# An antibody Fv against tail completion protein gp17

The target, gp17 from Bradyrhizobium (possibly one domain of it): MKDLRPALRAFLLSDMAIASVVDGARVYPQRMPQGEAGASVVYTRVSGEGDYTMQGPSGFVRTRFQIDAWASTADAATVLANLIKDRLDGYRGVMGEDADAITVHGVFIAAEREDFDEAAKLHRSGRDYIIHHIEL

The starting Fv: VH: EVQLVQSGAEVKKPGESLKISCRGSGYNLADYWNGWVRQMPGKGLEWMGIINLKFSKLRYSPSFQGQVTISADKSINTAYLQWSSLKASDTAMYYCARYDLPRYFDGNARHYWGQGTLVTVSS VL: DIQMTQSPSSLSASVGDRVTITCRASQSVYKFLNWYQQKPGKTPKLLIYAASRLGSGVPSRFSGSGSGTDFTLTISSLQPEDFATYYCQQLYVSSPWSFGQGTKVEIK

In silico complex, binder last:
Amino acid sequence: MKDLRPALRAFLLSDMAIASVVDGARVYPQRMPQGEAGASVVYTRVSGEGDYTMQGPSGFVRTRFQIDAWASTADAATVLANLIKDRLDGYRGVMGEDADAITVHGVFIAAEREDFDEAAKLHRSGRDYIIHHIEL
Amino acid sequence: EVQLVQSGAEVKKPGESLKISCRGSGYNLADYWNGWVRQMPGKGLEWMGIINLKFSKLRYSPSFQGQVTISADKSINTAYLQWSSLKASDTAMYYCARYDLPRYFDGNARHYWGQGTLVTVSS
Amino acid sequence: DIQMTQSPSSLSASVGDRVTITCRASQSVYKFLNWYQQKPGKTPKLLIYAASRLGSGVPSRFSGSGSGTDFTLTISSLQPEDFATYYCQQLYVSSPWSFGQGTKVEIK
């Protein structure tokens, strides 16, 4: 199963509105670096499910990502989360670059969340995205 | 109609201060990326720095960090470039620019340059 | 910081020639790359934005291609008004928006 994470990161960072909020860099797998206080995106692969036919795997995969926007205010976190939604929701096409490129057949929102992390003093606005892609 | 109008040419001596301006019209300067570009006589374009008030971003090229100050006043829709102490090597044409960077590649870019401000610094 | 290497520094060509200018970034700038034309004593003019999109009013003989680190500006059939200096600029927000050093296109 091809790793979608490099493609996802590149896809988010290639959007100028997102990139400007995260200073072209603050898009992290699984967790933010210690001490990060700037507006950031954290993405976590939650699950992956292959699709099958009577003759074996079809090559279609559904991958679930938790994608969270973090910021110092709730409004800023919501703005960043909505920029991510605008980029991903309903997307169909190539995601990523070169050897990391993946063909995406659709992206759908499965869940939403908002909260505040007292230790980090950061607000979160996040969504789970189901990314439909092919590996053949 | 979007326009960027720069302040007029300047003739200065080394050690003097200077602040040149770029007044935007037809748009809200606070919502866009506003940059400065130097072109020394007979030389290429050099990016100096950029400001975006909406995202609270201010960045300088390493070559210009600490050499100039970039600022903007949204109440009069004007960006500024300033020196505290000019050098003869600051003699150049200075352009301001507004960058329309399409988010979705969904149409023509609108990219606007000011007419340039010639700064001459000589003993 | 992202370094932009533009090639060639200058070239001589005849009207009707196909001209190719390349720009290479030291790290990915995705599609955040513009091409400009500048004639002596004039303000730079946007030719190509987002690596491959034609600027407003720019003739279709100009085209751009590439993404990531390698970019190309092509003039399919050089015209007399195309003798100028051409610059690439990367506009990725996390770094200085550096220009290439320029390519002067001269009449042969």

The starting Fv sits over the target helices carrying L13, M16 and S20, and the neighboring loops. VH L101, VL F32 and VL V93 surround target M16. VH K57 and R59 form salt bridges with target D23, while VH R103 pairs with target D15 and D86.

All structures and effects on binding here are computed, not measured. Numbering runs sequentially along each chain rather than following an antibody scheme. Each mutant is made from, and compared with, the best design so far, called the parent.

## VL S94->G

VL S94, in CDR-L3, rests against target G24. Would trimming it to glycine be a predicted gain or loss for binding?

Result: Neither one, so the parent stays. Glycine only grazes target D23 and G24. Elsewhere, VH R103 stops packing on target L83, and VL Y92 loses a hydrogen bond to the target L13 backbone. The serine side chain seems dispensable.

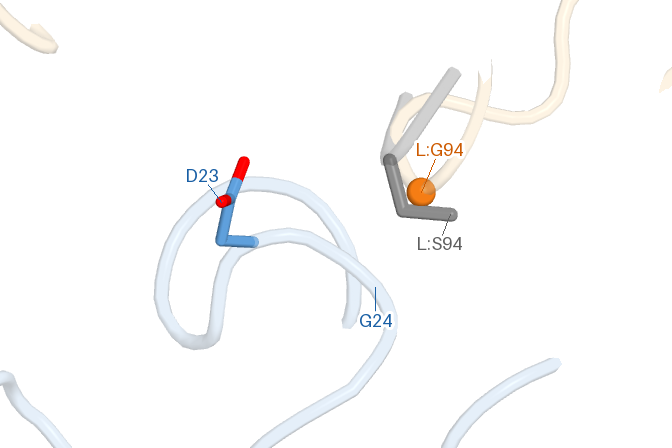
VL S94->G beside target D23 and G24, with the old side chain gray, the new one orange and target residues blue. Here and below, any dashes link polar atoms that lie close in one sampled model; the discussion ignores those that don't recur across predictions.

## VH K54->L

VH K54, in CDR-H2, has no stable contact with the target. Is leucine here predicted to weaken or strengthen the association?

Result: It strengthens it greatly, and this mutant becomes the parent. The pose shifts, setting VH L54 against target D75, A76 and V79. VH F55 joins it on A76 and V79, and VH K57 hydrogen-bonds to the target V21 backbone. Burying this largely nonpolar helix face probably outweighs the loss of two salt bridges, VH R59 to target D23 and VH R103 to target D15.

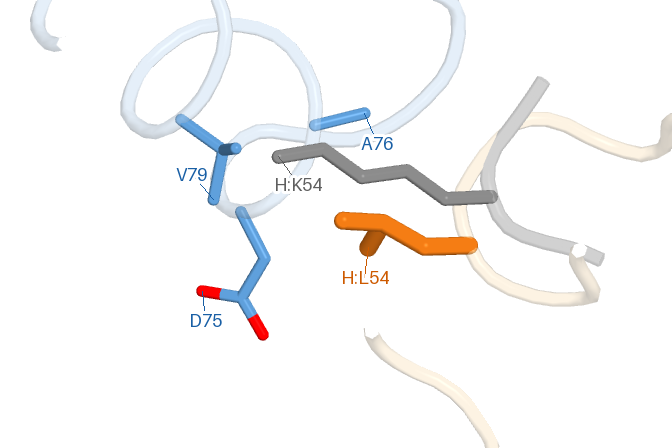
VH K54->L near target D75, A76 and V79, with the old binder laid onto the new pose.

## VL L91->Y

VL L91, in CDR-L3, now lies against target M16. Is the tyrosine mutant expected to be a stronger binder than the parent, or a weaker one?

Result: A far weaker one, and it is dropped. No reliable pose emerges, so its contacts are unknown. A large, rigid ring may not fit where leucine meets the methionine.

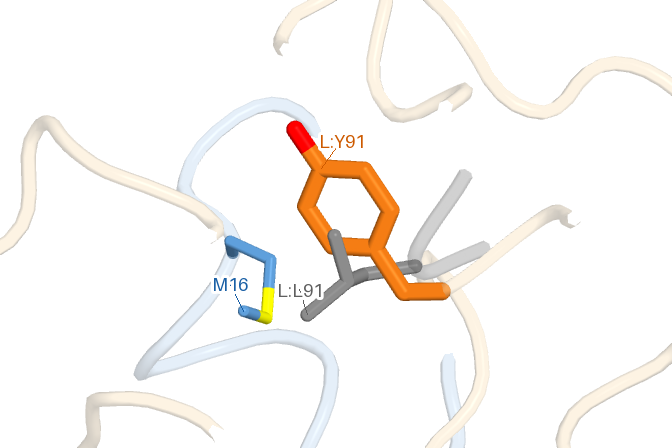
VL L91->Y beside target M16.

## VH Y104->F

VH Y104, in CDR-H3, leans on target R87. Would removing its hydroxyl be a modelled gain or loss?

Result: Neither one, and the parent is kept. Phenylalanine still meets R87, although VH P102 slips off target M16. The hydroxyl apparently adds little.

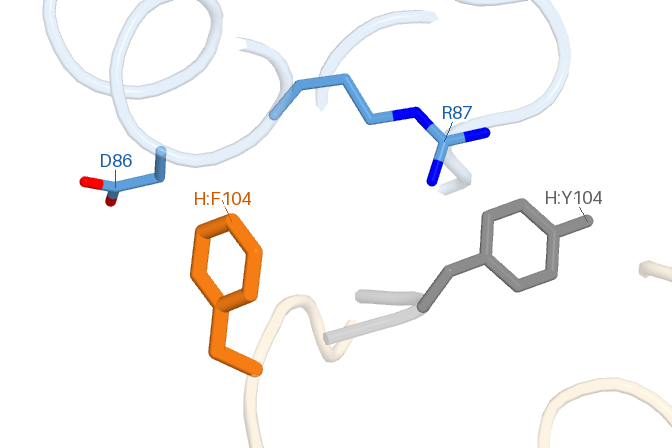
VH Y104->F near target D86 and R87, with the old binder laid onto the new pose.

## VH K57->H / VH F105->M / VL Y30->N

VH K57 bonds to the target V21 backbone and pairs with D23, though it lies near the like-charged R26. VH F105 touches target R87 and Y91, while VL Y30 now lacks a steady partner. Do these substitutions weaken or strengthen the predicted association?

Result: They weaken it, and are set aside. Histidine touches target V21 but makes neither the hydrogen bond nor the salt bridge. VH M105 and VL N30 hold no lasting contact. Losing the lysine's polar bonds or the phenylalanine's packing could explain the decline.

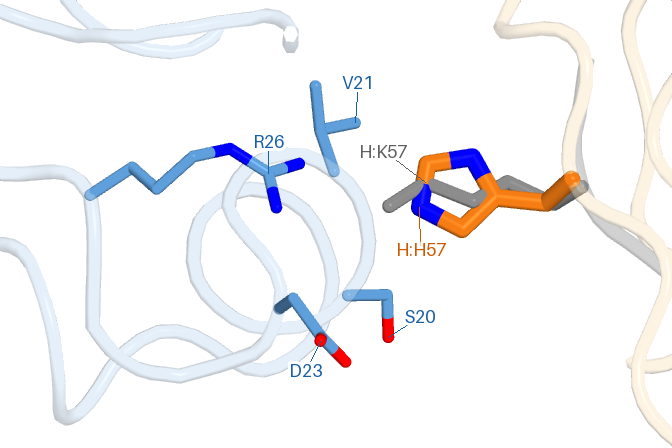
VH K57->H among target S20, V21, D23 and R26.

## VH R103->Y / VL Y30->V / VL L91->W

VH R103 forms a salt bridge with target D86, VL Y30 is unengaged, and VL L91 touches target M16. Is this mutant predicted to be a stronger binder or a weaker one?

Result: A much weaker one, with no dependable pose, so the parent stands. Tryptophan may crowd M16, as suspected for tyrosine at VL 91, but removing the arginine's charge could also matter.

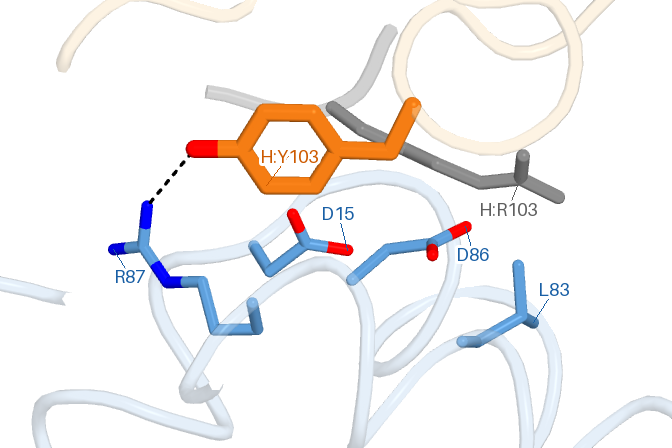
VH R103->Y near target D15, L83, D86 and R87.

## VH F55->E / VH K57->F / VH F105->L

VH F55 nestles among target V21, A39, A76 and V79. VH K57 pairs with target D23, and VH F105 lies on target R87 and Y91. Would these replacements be a computed gain or loss?

Result: A large loss, and they are discarded. The complex has no convincing pose. Glutamate would bring charge into a nonpolar patch, and phenylalanine cannot pair with D23, but the individual costs are unknown.

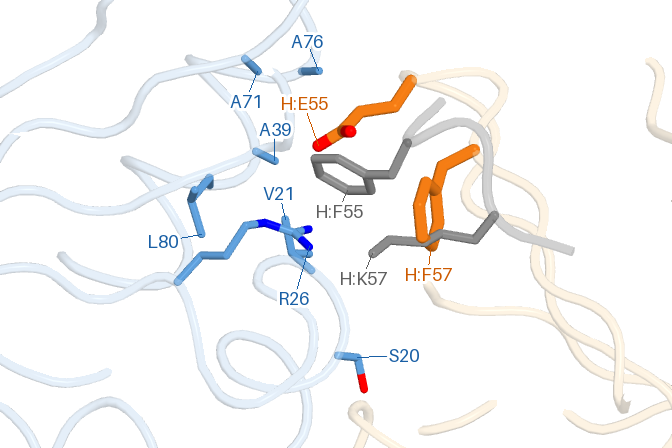
VH F55->E / VH K57->F with target S20, V21, R26, A39, A71, A76 and L80.

## VH P102->A

VH P102, in CDR-H3, sits against target M16. Is alanine expected to weaken or strengthen the association?

Result: It weakens it sharply, and the parent remains. With no trustworthy pose, contacts cannot explain this. Alanine may be too small to support the loop's fit against the target.

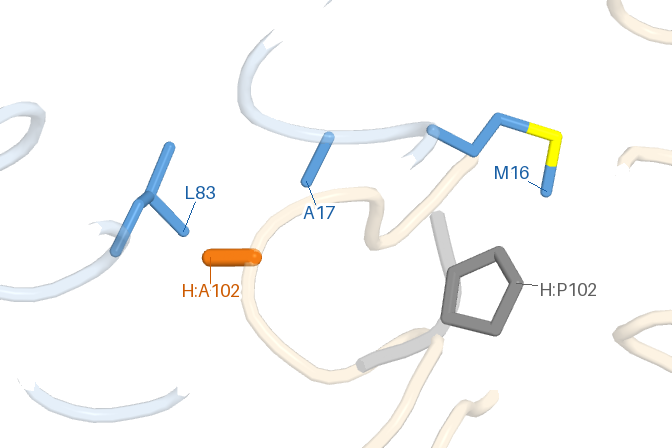
VH P102->A near target M16, A17 and L83, with the mutant laid onto the parent's pose.

## VH L54->I / VH R103->N / VH Y104->F

VH L54 covers target D75, A76 and V79, VH R103 pairs with target D86, and VH Y104 touches target R87. Which better describes this mutant's predicted binding: stronger or weaker?

Result: Weaker, so it is not kept. Isoleucine retains A76 and V79 but misses D75, and asparagine touches D86 without a salt bridge. VH F104 loses its contact, and VH P102 leaves target M16. Since VH Y104->F alone changed little, the other two substitutions are likelier causes.

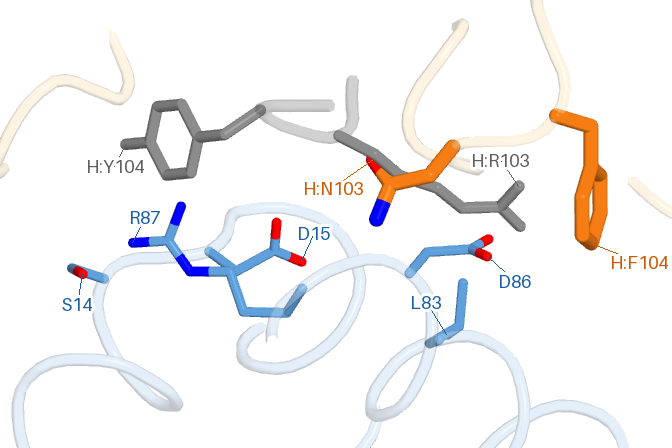
VH R103->N / VH Y104->F near target S14, D15, L83, D86 and R87.

## VH F55->D / VH Y104->F / VL L91->I

VH F55 fills the nonpolar patch around target V21 and V79, VH Y104 meets target R87, and VL L91 meets target M16. Would this combination be a predicted gain or loss?

Result: A large loss, leaving the parent in place. The pose shifts, aspartate merely brushes target S20, and VH L54 comes off its helix. VH F104 is disengaged, while VL I91 still touches M16. Some starting contacts return, including the salt bridge from VH R59 to target D23. The likeliest cause is an acid displacing CDR-H2 from the nonpolar patch, though it was not tested alone.

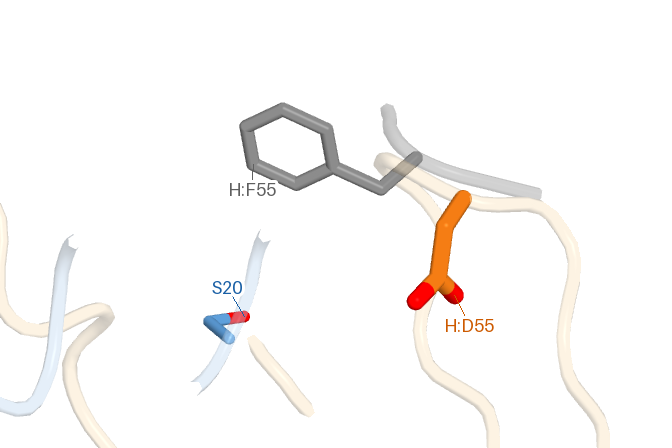
VH F55->D near target S20, with the old binder laid onto the new pose.

## VL Y30->W

VL Y30, in CDR-L1, has no persistent target contact in the parent. Does tryptophan weaken or strengthen the modelled association?

Result: It does neither, and the parent stays. The larger ring reaches target S14, but this peripheral contact seems to be worth little.

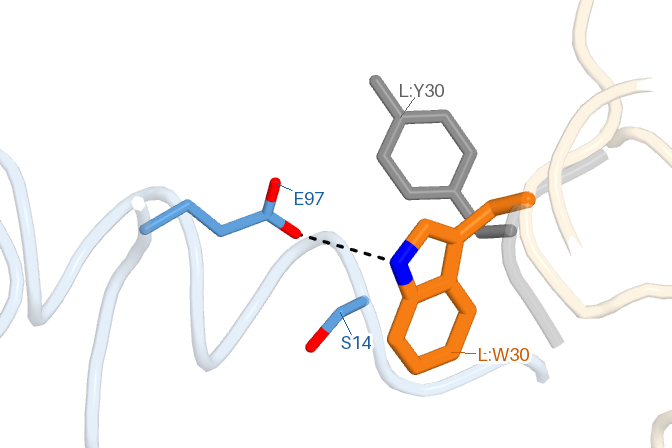
VL Y30->W near target S14 and E97.

## VH P102->Y / VH D106->T / VL Y30->R

VH P102 touches target M16, while VH D106 and VL Y30 have no steady partners. Is this mutant predicted to be a stronger binder or a weaker one?

Result: A stronger binder, and the new parent. The pose shifts: VH Y102 lies on target A17 and L83, and VH Y104 and F105 close onto target M16. VH R103 stops packing on target D86, and VL F32 leaves target S14 and A19. VH T106 makes no stable contact, and VL R30 only skims target E97. Aromatic packing by CDR-H3 plausibly helps, as might removing an acid from a loop facing target acids, but no substitution is isolated.

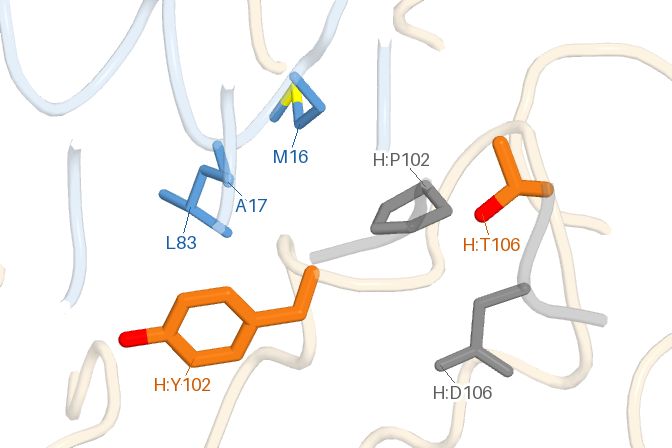
VH P102->Y / VH D106->T near target M16, A17 and L83.

## VH S56->G / VH G107->K / VH H111->D

None of these positions, one in CDR-H2 and two in CDR-H3, holds a steady target contact. Would changing them be a computed gain or loss?

Result: A gain, and all three are carried forward. VH K107 forms a salt bridge with target D86, while VH G56 and D111 remain unengaged. VH F55 adds target L80, VH F105 adds target D15, and VH T106 reaches D86, although VH W33 leaves target V21. The new charge pair is an appealing explanation, but the other substitutions may help by reshaping the loops.

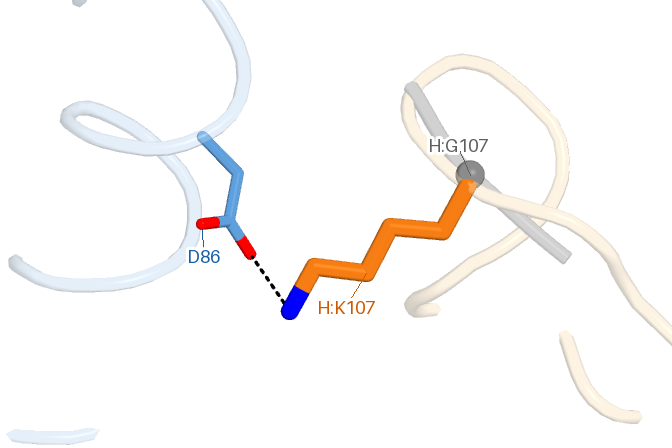
VH G107->K beside target D86, with the old binder laid onto the new pose.

## VH Y102->P / VH K107->G / VL V93->S

VH Y102 rests on target L83, VH K107 pairs with target D86, and VL V93 packs against target A19, D23 and G24. Do these substitutions weaken or strengthen the expected association?

Result: They weaken it greatly, so the parent is retained. Proline still touches target A17 and L83, but glycine gives up the salt bridge. Serine makes only glancing contacts, although neighboring VL S94 reaches target D23. The lost charge pair and thinner packing may both contribute.

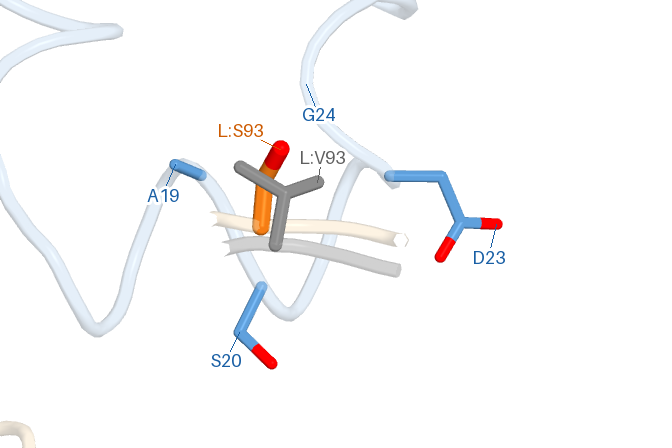
VL V93->S near target A19, S20, D23 and G24.

## The final design

The best design overall is the VH S56->G / VH G107->K / VH H111->D mutant, which also inherits VH K54->L / VH P102->Y / VH D106->T / VL Y30->R. It is predicted to bind far better than the start, with a confidently modelled interface.

Its sequence: VH: EVQLVQSGAEVKKPGESLKISCRGSGYNLADYWNGWVRQMPGKGLEWMGIINLLFGKLRYSPSFQGQVTISADKSINTAYLQWSSLKASDTAMYYCARYDLYRYFTKNARDYWGQGTLVTVSS VL: DIQMTQSPSSLSASVGDRVTITCRASQSVRKFLNWYQQKPGKTPKLLIYAASRLGSGVPSRFSGSGSGTDFTLTISSLQPEDFATYYCQQLYVSSPWSFGQGTKVEIK

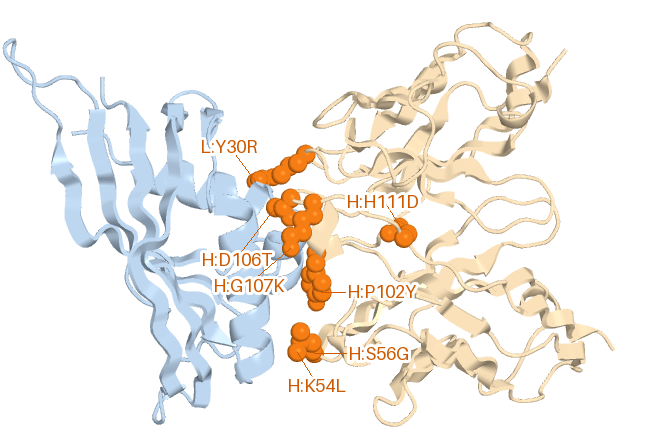
The final complex, with the target pale blue, the binder pale orange and side chains that differ from the start as orange spheres.

## What this target wants

The predictions favor nonpolar packing in two places. Leucine at VH 54 and phenylalanine at VH 55 cover the patch around target V21, A76, V79 and L80, and the leucine is the clearest single improvement. Target M16 is enclosed by VH L101, Y104 and F105 with VL F32 and L91. Nearby, VH Y102 covers target L83 and VL V93 meets target A19.

They also favor positive side chains facing target acids: lysine at VH 57 for D23 and at VH 107 for D86. That evidence comes only from combined substitutions.

The predictions argue against large aromatics at VL 91, alanine at VH 102 and, less directly, acids at VH 55. Shrinking VL S94 or enlarging VL Y30 makes little computed difference.